An arginine on one strand of the DUF167 domain-containing protein from Ferroplasma sp. stood out in the site addressed by a 119-residue nanobody. All structures and binding effects described here were predicted by computation, and none was measured.

Target sequence: MANYINVHVHRGKSGISPGKEWYDVYTMEPFENNRANRDIINQLSKYFNIDYRSIEIARGPTSRKKVIKIND

Starting nanobody: EVQLLESGGGLVQPGGSLRLSCAASGRTDGLIFMAWFRQAPGKERELVSEISDDGITYYADSVKGRFTISRDNSKNTLYLQMNSLKPEDTAVYYCNAIIQRGRTADSYWGQGTLVTVSS

A model of the two together, with the target as the first chain:
Amino acid sequence: MANYINVHVHRGKSGISPGKEWYDVYTMEPFENNRANRDIINQLSKYFNIDYRSIEIARGPTSRKKVIKIND
Amino acid sequence: EVQLLESGGGLVQPGGSLRLSCAASGRTDGLIFMAWFRQAPGKERELVSEISDDGITYYADSVKGRFTISRDNSKNTLYLQMNSLKPEDTAVYYCNAIIQRGRTADSYWGQGTLVTVSS
């Protein structure tokens, strides 16, 4: 069964802070294309200690507010 | 609980237009995304377009330039304007809403509305 988490993306030095309503994820990568999105997935993989292939952006591919699906 | 009711589907000729509507009711606090998905026979449901609570939109490549998503906050209603329709657009179209519950989210679906584009 998949889990969904809410991520709010910010410009800044890489890092993750768990907030009340969002995981706040910081990236220096451009928000265009897949650059920021790939970095966000990589950071979440390290943060939760899970395979990056189990992580996908289910909603908000072009938005700073994202819903992330974690499979297994 | 959120209820979604789609309308506006039907039979249309290639090149024609349709406007889909999705009325949202119930507990809509925390709504962060609304979207249109579609599912053709024998295919997986696919994201067509979405709009965030702050107005950021997304379109699948197959519909860019032909479809426009919009939302009327006063009526709590999501729209999809579909122009230049093709037989490939034939599918059941579903409305989707994502409600934030802290750091997690719930997904709600409508029952769907059929769009048939026939030559």
């Amino acid at each position: 069964m998949a889990n969904y988490i809410n991520v709010h993306v910010h410009r800044g030095k890489s890092g993750i802070s768990p907030g009340k309503e969002w995981y706040d994820v910081y990236t220096m990568e451009p928000f265009e294309n897949n650059r920021a999105n790939r970095d966000i997935i990589n950071q979440l993989s390290k943060y939760f200690n899970i395979d990056y292939r189990s992580i996908e952006i289910a909603r908000g591919p072009t938005s700073r507010k994202k819903v992330i699906k974690i499979n297994d | 609980e959120v209820q979604l009711l789609e309308s506006g589907g039907g039979l249309v000729q290639p090149g024609g237009s349709l406007r889909l509507s999705c009325a949202a009711s119930g507990r809509t606090d925390g709504l962060i995304f609304m979207a249109w998905f579609r599912q053709a026979p024998g295919k997986e449901r696919e994201l067509v377009s979405e709009i965030s609570d702050d107005g950021i939109t997304y379109y699948a490549d197959s519909v860019k330039g032909r479809f426009t998503i919009s939302r009327d906050n006063s009526k709590n209603t999501l729209y999809l304007q579909m122009n230049s329709l093709k037989p490939e657009d034939t599918a059941v179209y579903y409305c989707n809403a994502i409600i934030q519950r802290g750091r997690t989210a719930d997904s709600y679906w409508g029952q769907g509305t059929l769009v048939t584009v026939s030559s």

Numbering runs sequentially along each chain, without an antibody scheme. The arginine, target R59, was surrounded by binder F33, F37, E50, N96 and I98. CDR2 lay along target residues 59–65, while CDR3 met target N6 and the stretch from G19 to Y23. Each round mutated the parent, the best design so far.

## Round 1: F33Y

In CDR1, F33 rested against target R59, G60, K65, K66 and V67. With F33Y, predicted affinity rose sharply, and the variant became the parent. Tyrosine still packed against R59, G60 and V67 and added a hydrogen bond to the K65 backbone, suggesting that its hydroxyl anchored an already well-placed ring.

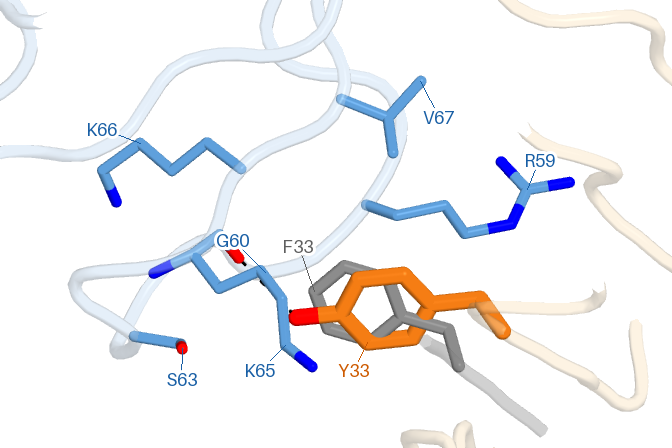
F33Y, with the old side chain in gray, the new in orange, and target residues including R59, K65 and V67 in blue. Each close-up shows one of several predicted models, with close polar atoms joined by dashes; the text follows the consensus of the predictions, so the two can differ.

## Round 2: T104S

T104 in CDR3 hydrogen-bonded to target N6 through its backbone. T104S left predicted affinity essentially unchanged, and the parent was retained. Serine made the same bond, so threonine's methyl group probably contributed little.

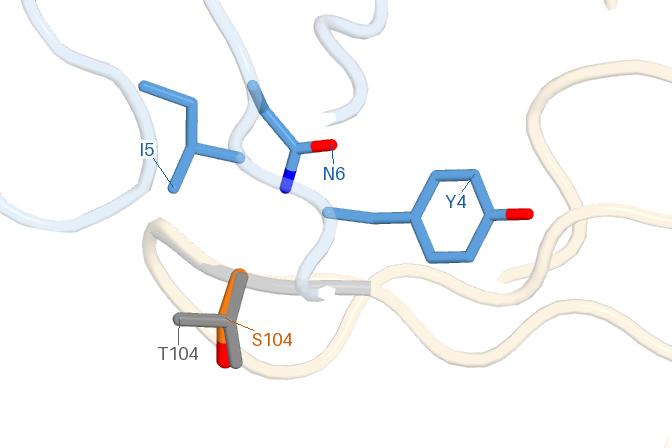
T104S beside target Y4, I5 and N6.

## Round 3: L31I/Y33F

L31I/Y33F altered a CDR1 leucine without persistent target contacts and the tyrosine bonded to target K65. The pair was computed to be strongly unfavorable and was discarded. I31 made no lasting contact either, and F33 lost the hydrogen bond. Undoing the first round's gain could explain the result, leaving the effect of L31I unknown.

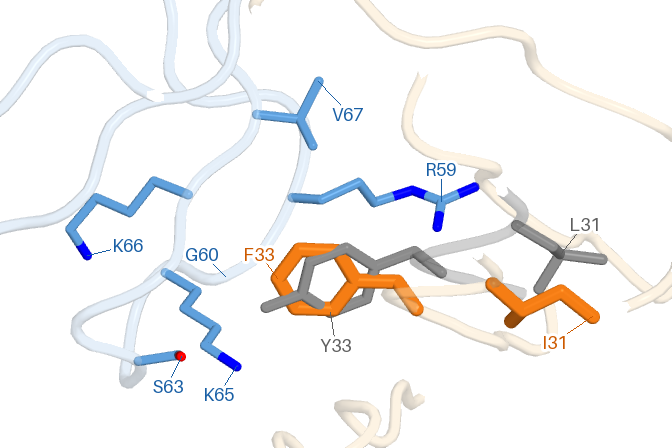
L31I/Y33F with target R59, G60, K65 and V67.

## Round 4: A35M/S107Y

A35 in CDR1 grazed target R59, and S107 in CDR3 lay against target Y4. A35M/S107Y was predicted to weaken binding greatly and was rejected. The variant could not be placed reliably on the target. Crowding by either larger side chain was a plausible cause.

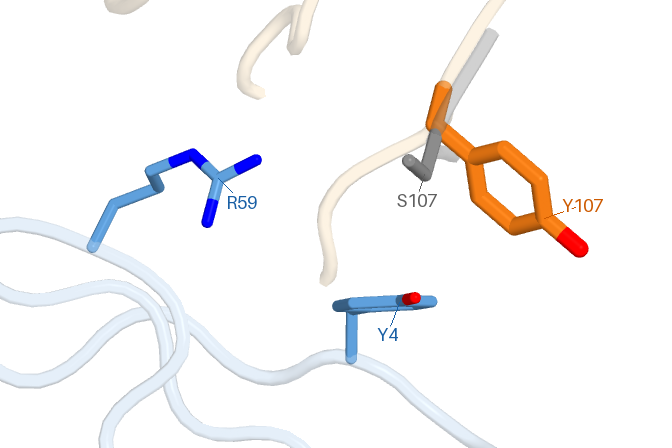
S107Y with target Y4 and R59.

## Round 5: Y33F/R103P

Y33F/R103P changed the tyrosine bonded to target K65 and a CDR3 arginine that hydrogen-bonded to target N6 and G19 and touched P18, G19, E21, W22 and Y23. Predicted affinity fell steeply, so the parent stood. Proline kept only one backbone bond to N6 and the Y23 contact. That loss may have mattered, but F33 also gave up the K65 bond, so proline's share was unresolved.

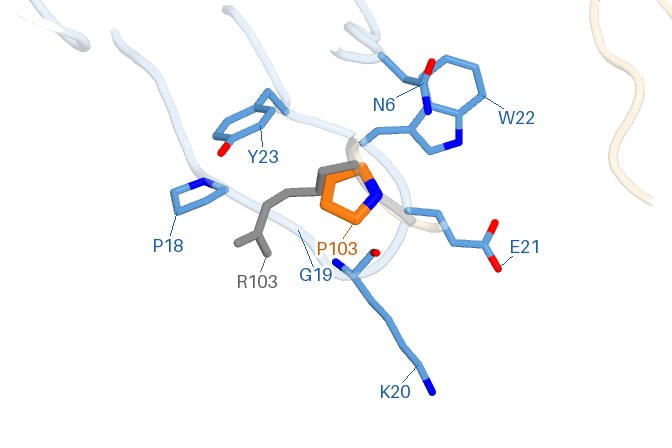
R103P near target N6 and P18 through Y23.

## Round 6: E50D/D54S

In CDR2, E50 touched target R59 and hydrogen-bonded to the G60 backbone, while D54 formed a salt bridge with target K65. E50D/D54S was predicted to diminish binding and was dropped. The shorter D50 kept its G60 bond but left R59, and K65 lost its bridges to both binder positions 53 and 54. Reduced packing, poorer charge pairing or both could have been responsible.

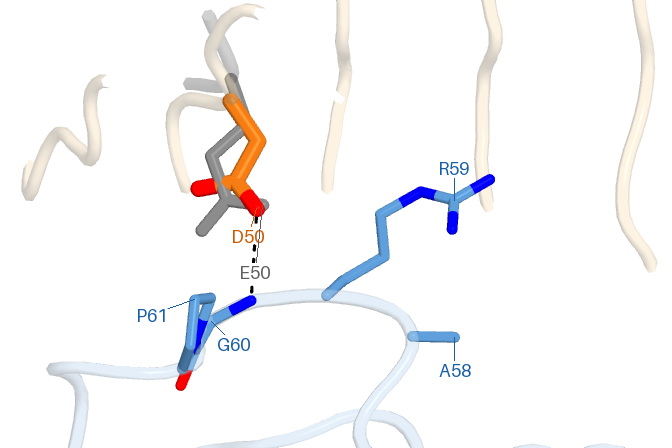
E50D beside target R59, G60 and P61.

## Round 7: I32V/T104W

I32 in CDR1 brushed target N6, W22 and V67, and the backbone of binder T104 bonded to N6. I32V/T104W was computed to be highly unfavorable and was not kept. Valine had no stable target contact, while tryptophan preserved the bond. These modest contact changes did not explain so large a decline.

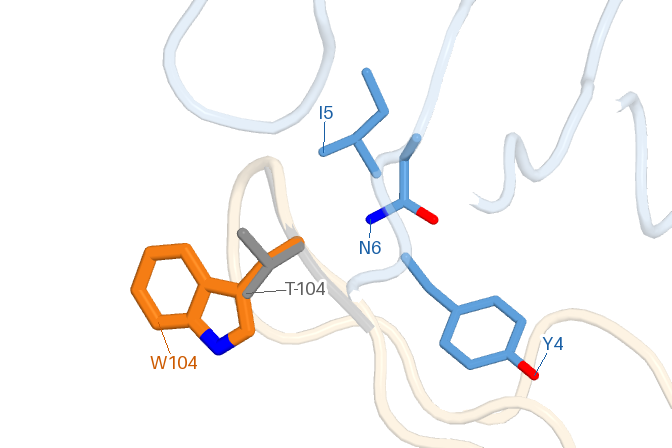
T104W alongside target Y4, I5 and N6.

## Round 8: R103K/A105S

Within CDR3, R103 bonded to target N6 and lay across the G19–Y23 region, and A105 paired backbone to backbone with target Y4. R103K/A105S was predicted to strengthen binding and gave the next parent. Lysine reproduced the arginine's contacts, while serine kept the Y4 bond and added one to N6. A hydroxyl meeting this polar residue was a plausible benefit, although neither mutation was tested alone.

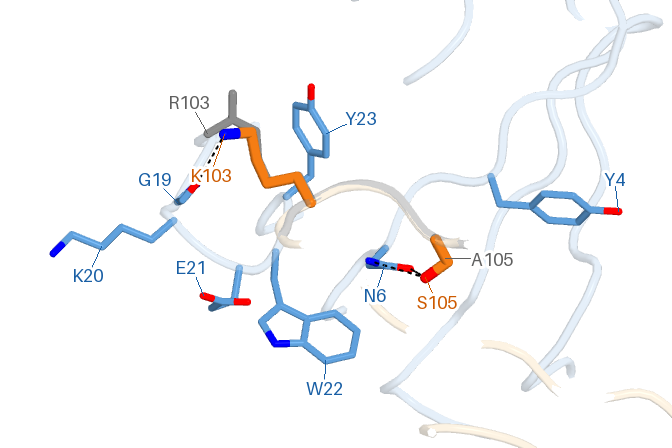
R103K/A105S with target Y4, N6 and G19 through Y23.

## Round 9: G102A/S107I

The backbone of CDR3 residue G102 bonded to target N6, and binder S107 touched target Y4. G102A/S107I lowered predicted affinity substantially and was set aside. Both contacts survived, and binder E50 even gained a salt bridge with target R59, so the contacts offered no explanation. Loop strain from replacing glycine, or bulk at 107, remained possible.

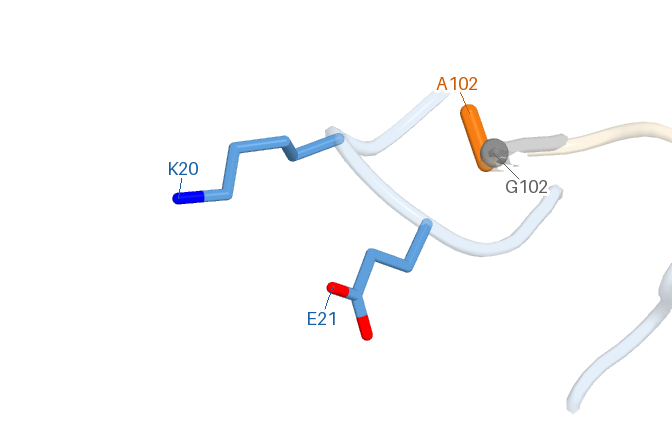
G102A near target K20 and E21.

## Round 10: T104I

T104I placed a hydrophobic residue where threonine's backbone bonded to target N6. The mutation was computed to be roughly neutral, leaving the parent in place. The bond persisted, as it had with serine and tryptophan, consistent with a position that engaged the target through its main chain.

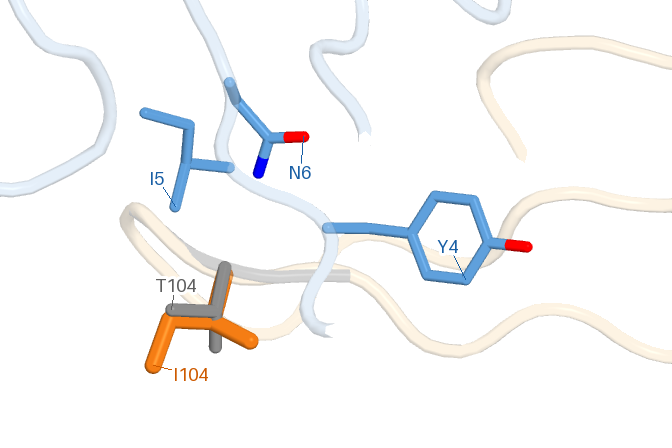
T104I next to target Y4, I5 and N6.

## Round 11: A35E

A35E put an acid in place of the CDR1 alanine that lightly contacted target R59. Predicted affinity fell markedly, and the mutation was rejected. No dependable binding geometry emerged, despite the opposite charges. As with the methionine variant, the position may have lacked room for a long side chain.

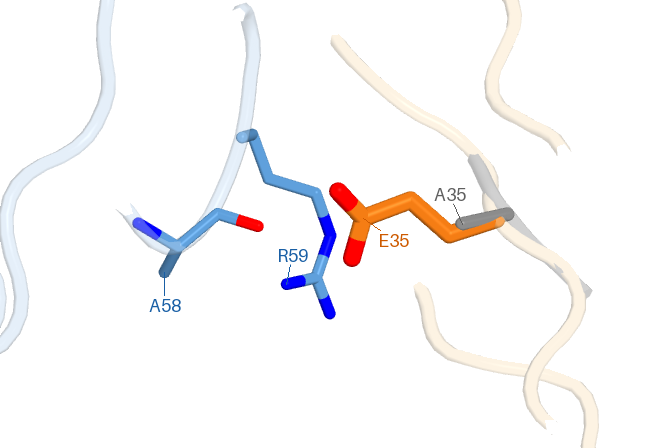
A35E, overlaid on the parent's pose, with target A58 and R59.

## Round 12: I98V

I98 in CDR3 packed against target R59 and V67. I98V was predicted to weaken binding, so isoleucine stayed. Valine reached both residues but, being one carbon smaller, probably filled the space beside them less completely.

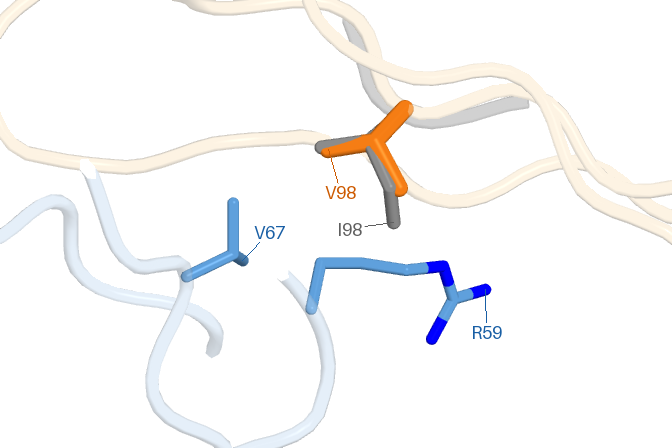
I98V against target R59 and V67.

## Round 13: D54Q/S107L

Binder D54 paired with target K65, and binder S107 sat against target Y4. D54Q/S107L was computed to be unfavorable and went no further. Leucine still met Y4, but neutral glutamine only skimmed K65. The binder also lost the D53 bridge to K65, the Y58 contact with T62 and one K103 backbone bond to N6. Lost charge pairing was a likely contributor, though inseparable from the change at 107.

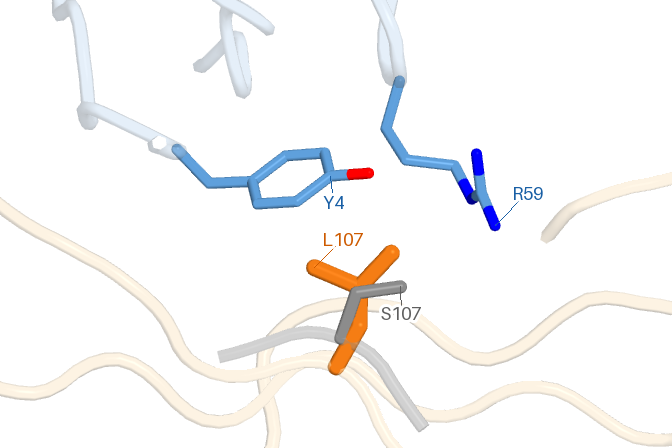
S107L with target Y4 and R59.

## Round 14: Y33W/Y58F

Binder Y33 contacted target R59, G60, K65 and V67, while Y58 in CDR2 covered target P61 and T62. Predicted affinity fell with Y33W/Y58F, and the parent was kept. Tryptophan touched R59, G60 and S63, losing V67 and the K65 bond, and phenylalanine retained only P61. Both salt bridges to K65 also vanished. The larger ring may have fitted poorly, but a cost from Y58F could not be excluded.

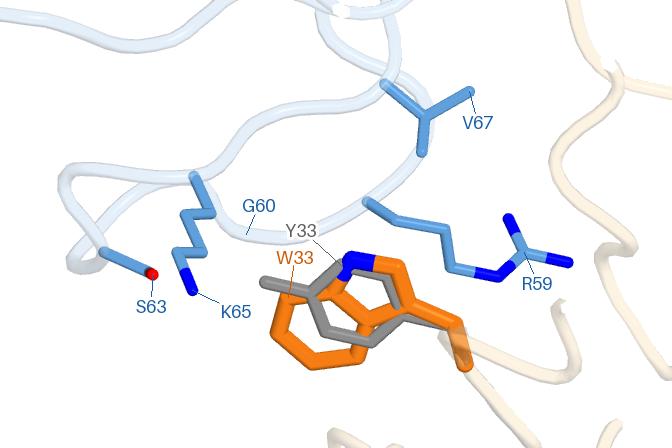
Y33W among target R59, G60, S63, K65 and V67.

## Round 15: D54E/Y58N

D54E/Y58N lengthened the CDR2 acid paired with target K65 and replaced the ring lying on target P61 and T62. The combination was predicted to boost binding and became the parent. E54 kept the salt bridge, binder D53 lost its own, and N58 made only marginal contact. Glutamate may have reached the lysine more comfortably, but the contacts did not account for the gain or assign it to either mutation.

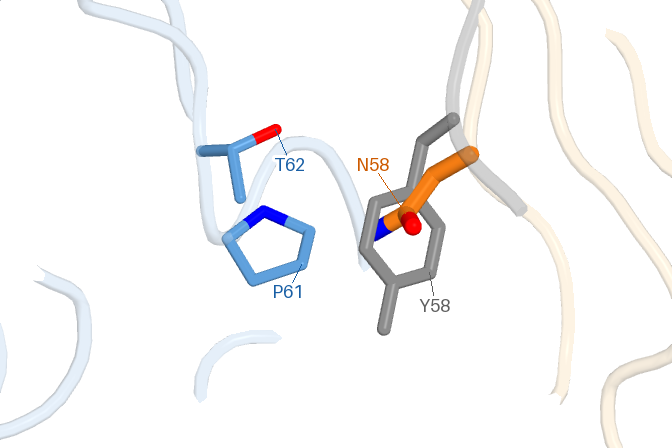
Y58N beside target P61 and T62.

## Round 16: I32S/Q100Y

Binder I32 lightly touched target N6, W22 and V67, while Q100 in CDR3 lay against N6 and W22 and hydrogen-bonded to the target E21 backbone. I32S/Q100Y was predicted to diminish binding severely and was discarded. Serine made no lasting contact, and tyrosine kept the packing without the E21 bond. Losing either that bond or the hydrophobic bulk at 32 could have been costly.

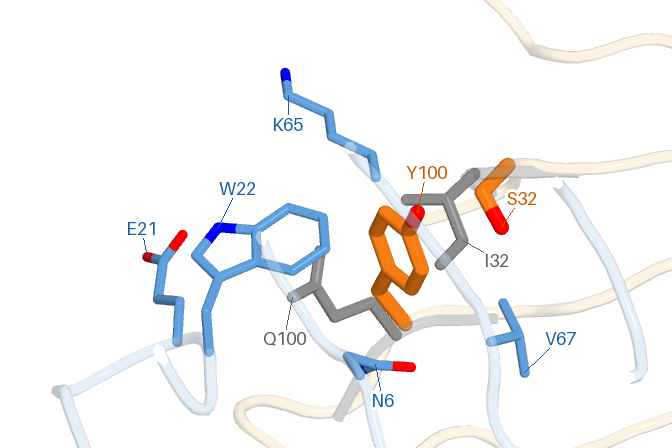
I32S/Q100Y with target N6, E21, W22 and V67.

## The resulting design and the site's preferences

The best design came from round 15 and carried F33Y/D54E/Y58N/R103K/A105S. Its predicted affinity was far above that of the starting nanobody, and its interface was modelled with confidence.

Final nanobody: EVQLLESGGGLVQPGGSLRLSCAASGRTDGLIYMAWFRQAPGKERELVSEISDEGITNYADSVKGRFTISRDNSKNTLYLQMNSLKPEDTAVYYCNAIIQRGKTSDSYWGQGTLVTVSS

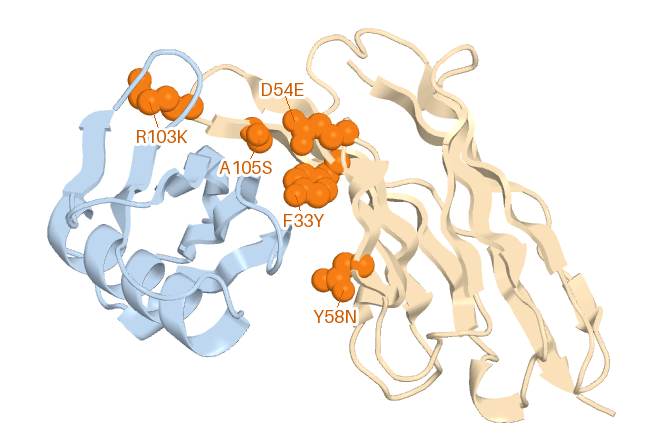
The final complex, with the target in pale blue, the binder in pale orange and the mutated side chains as orange spheres.

The predictions favored a binder that enclosed target R59 with Y33, F37, E50, N96 and I98. The clearest preferences were tyrosine at 33, combining ring packing with a bond to the target K65 backbone, and isoleucine over valine at 98. Paired mutations supported, less directly, an acid at 54 facing K65, and indicated that 58 need not be aromatic.

In CDR3, the favored arrangement used backbone bonds from positions 102–105 to target Y4 and N6, with glutamine at 100, a long basic residue at 103 and serine at 105. Position 104 accepted threonine, serine or isoleucine.

The predictions argued against removing the hydroxyl at 33 or placing a long side chain, particularly glutamate, at 35. Shrinking I32 or E50, neutralizing 54, replacing Q100 or G102, enlarging S107, and introducing proline at 103 or tryptophan at 33 or 104 also warranted caution, although each was seen only alongside another mutation.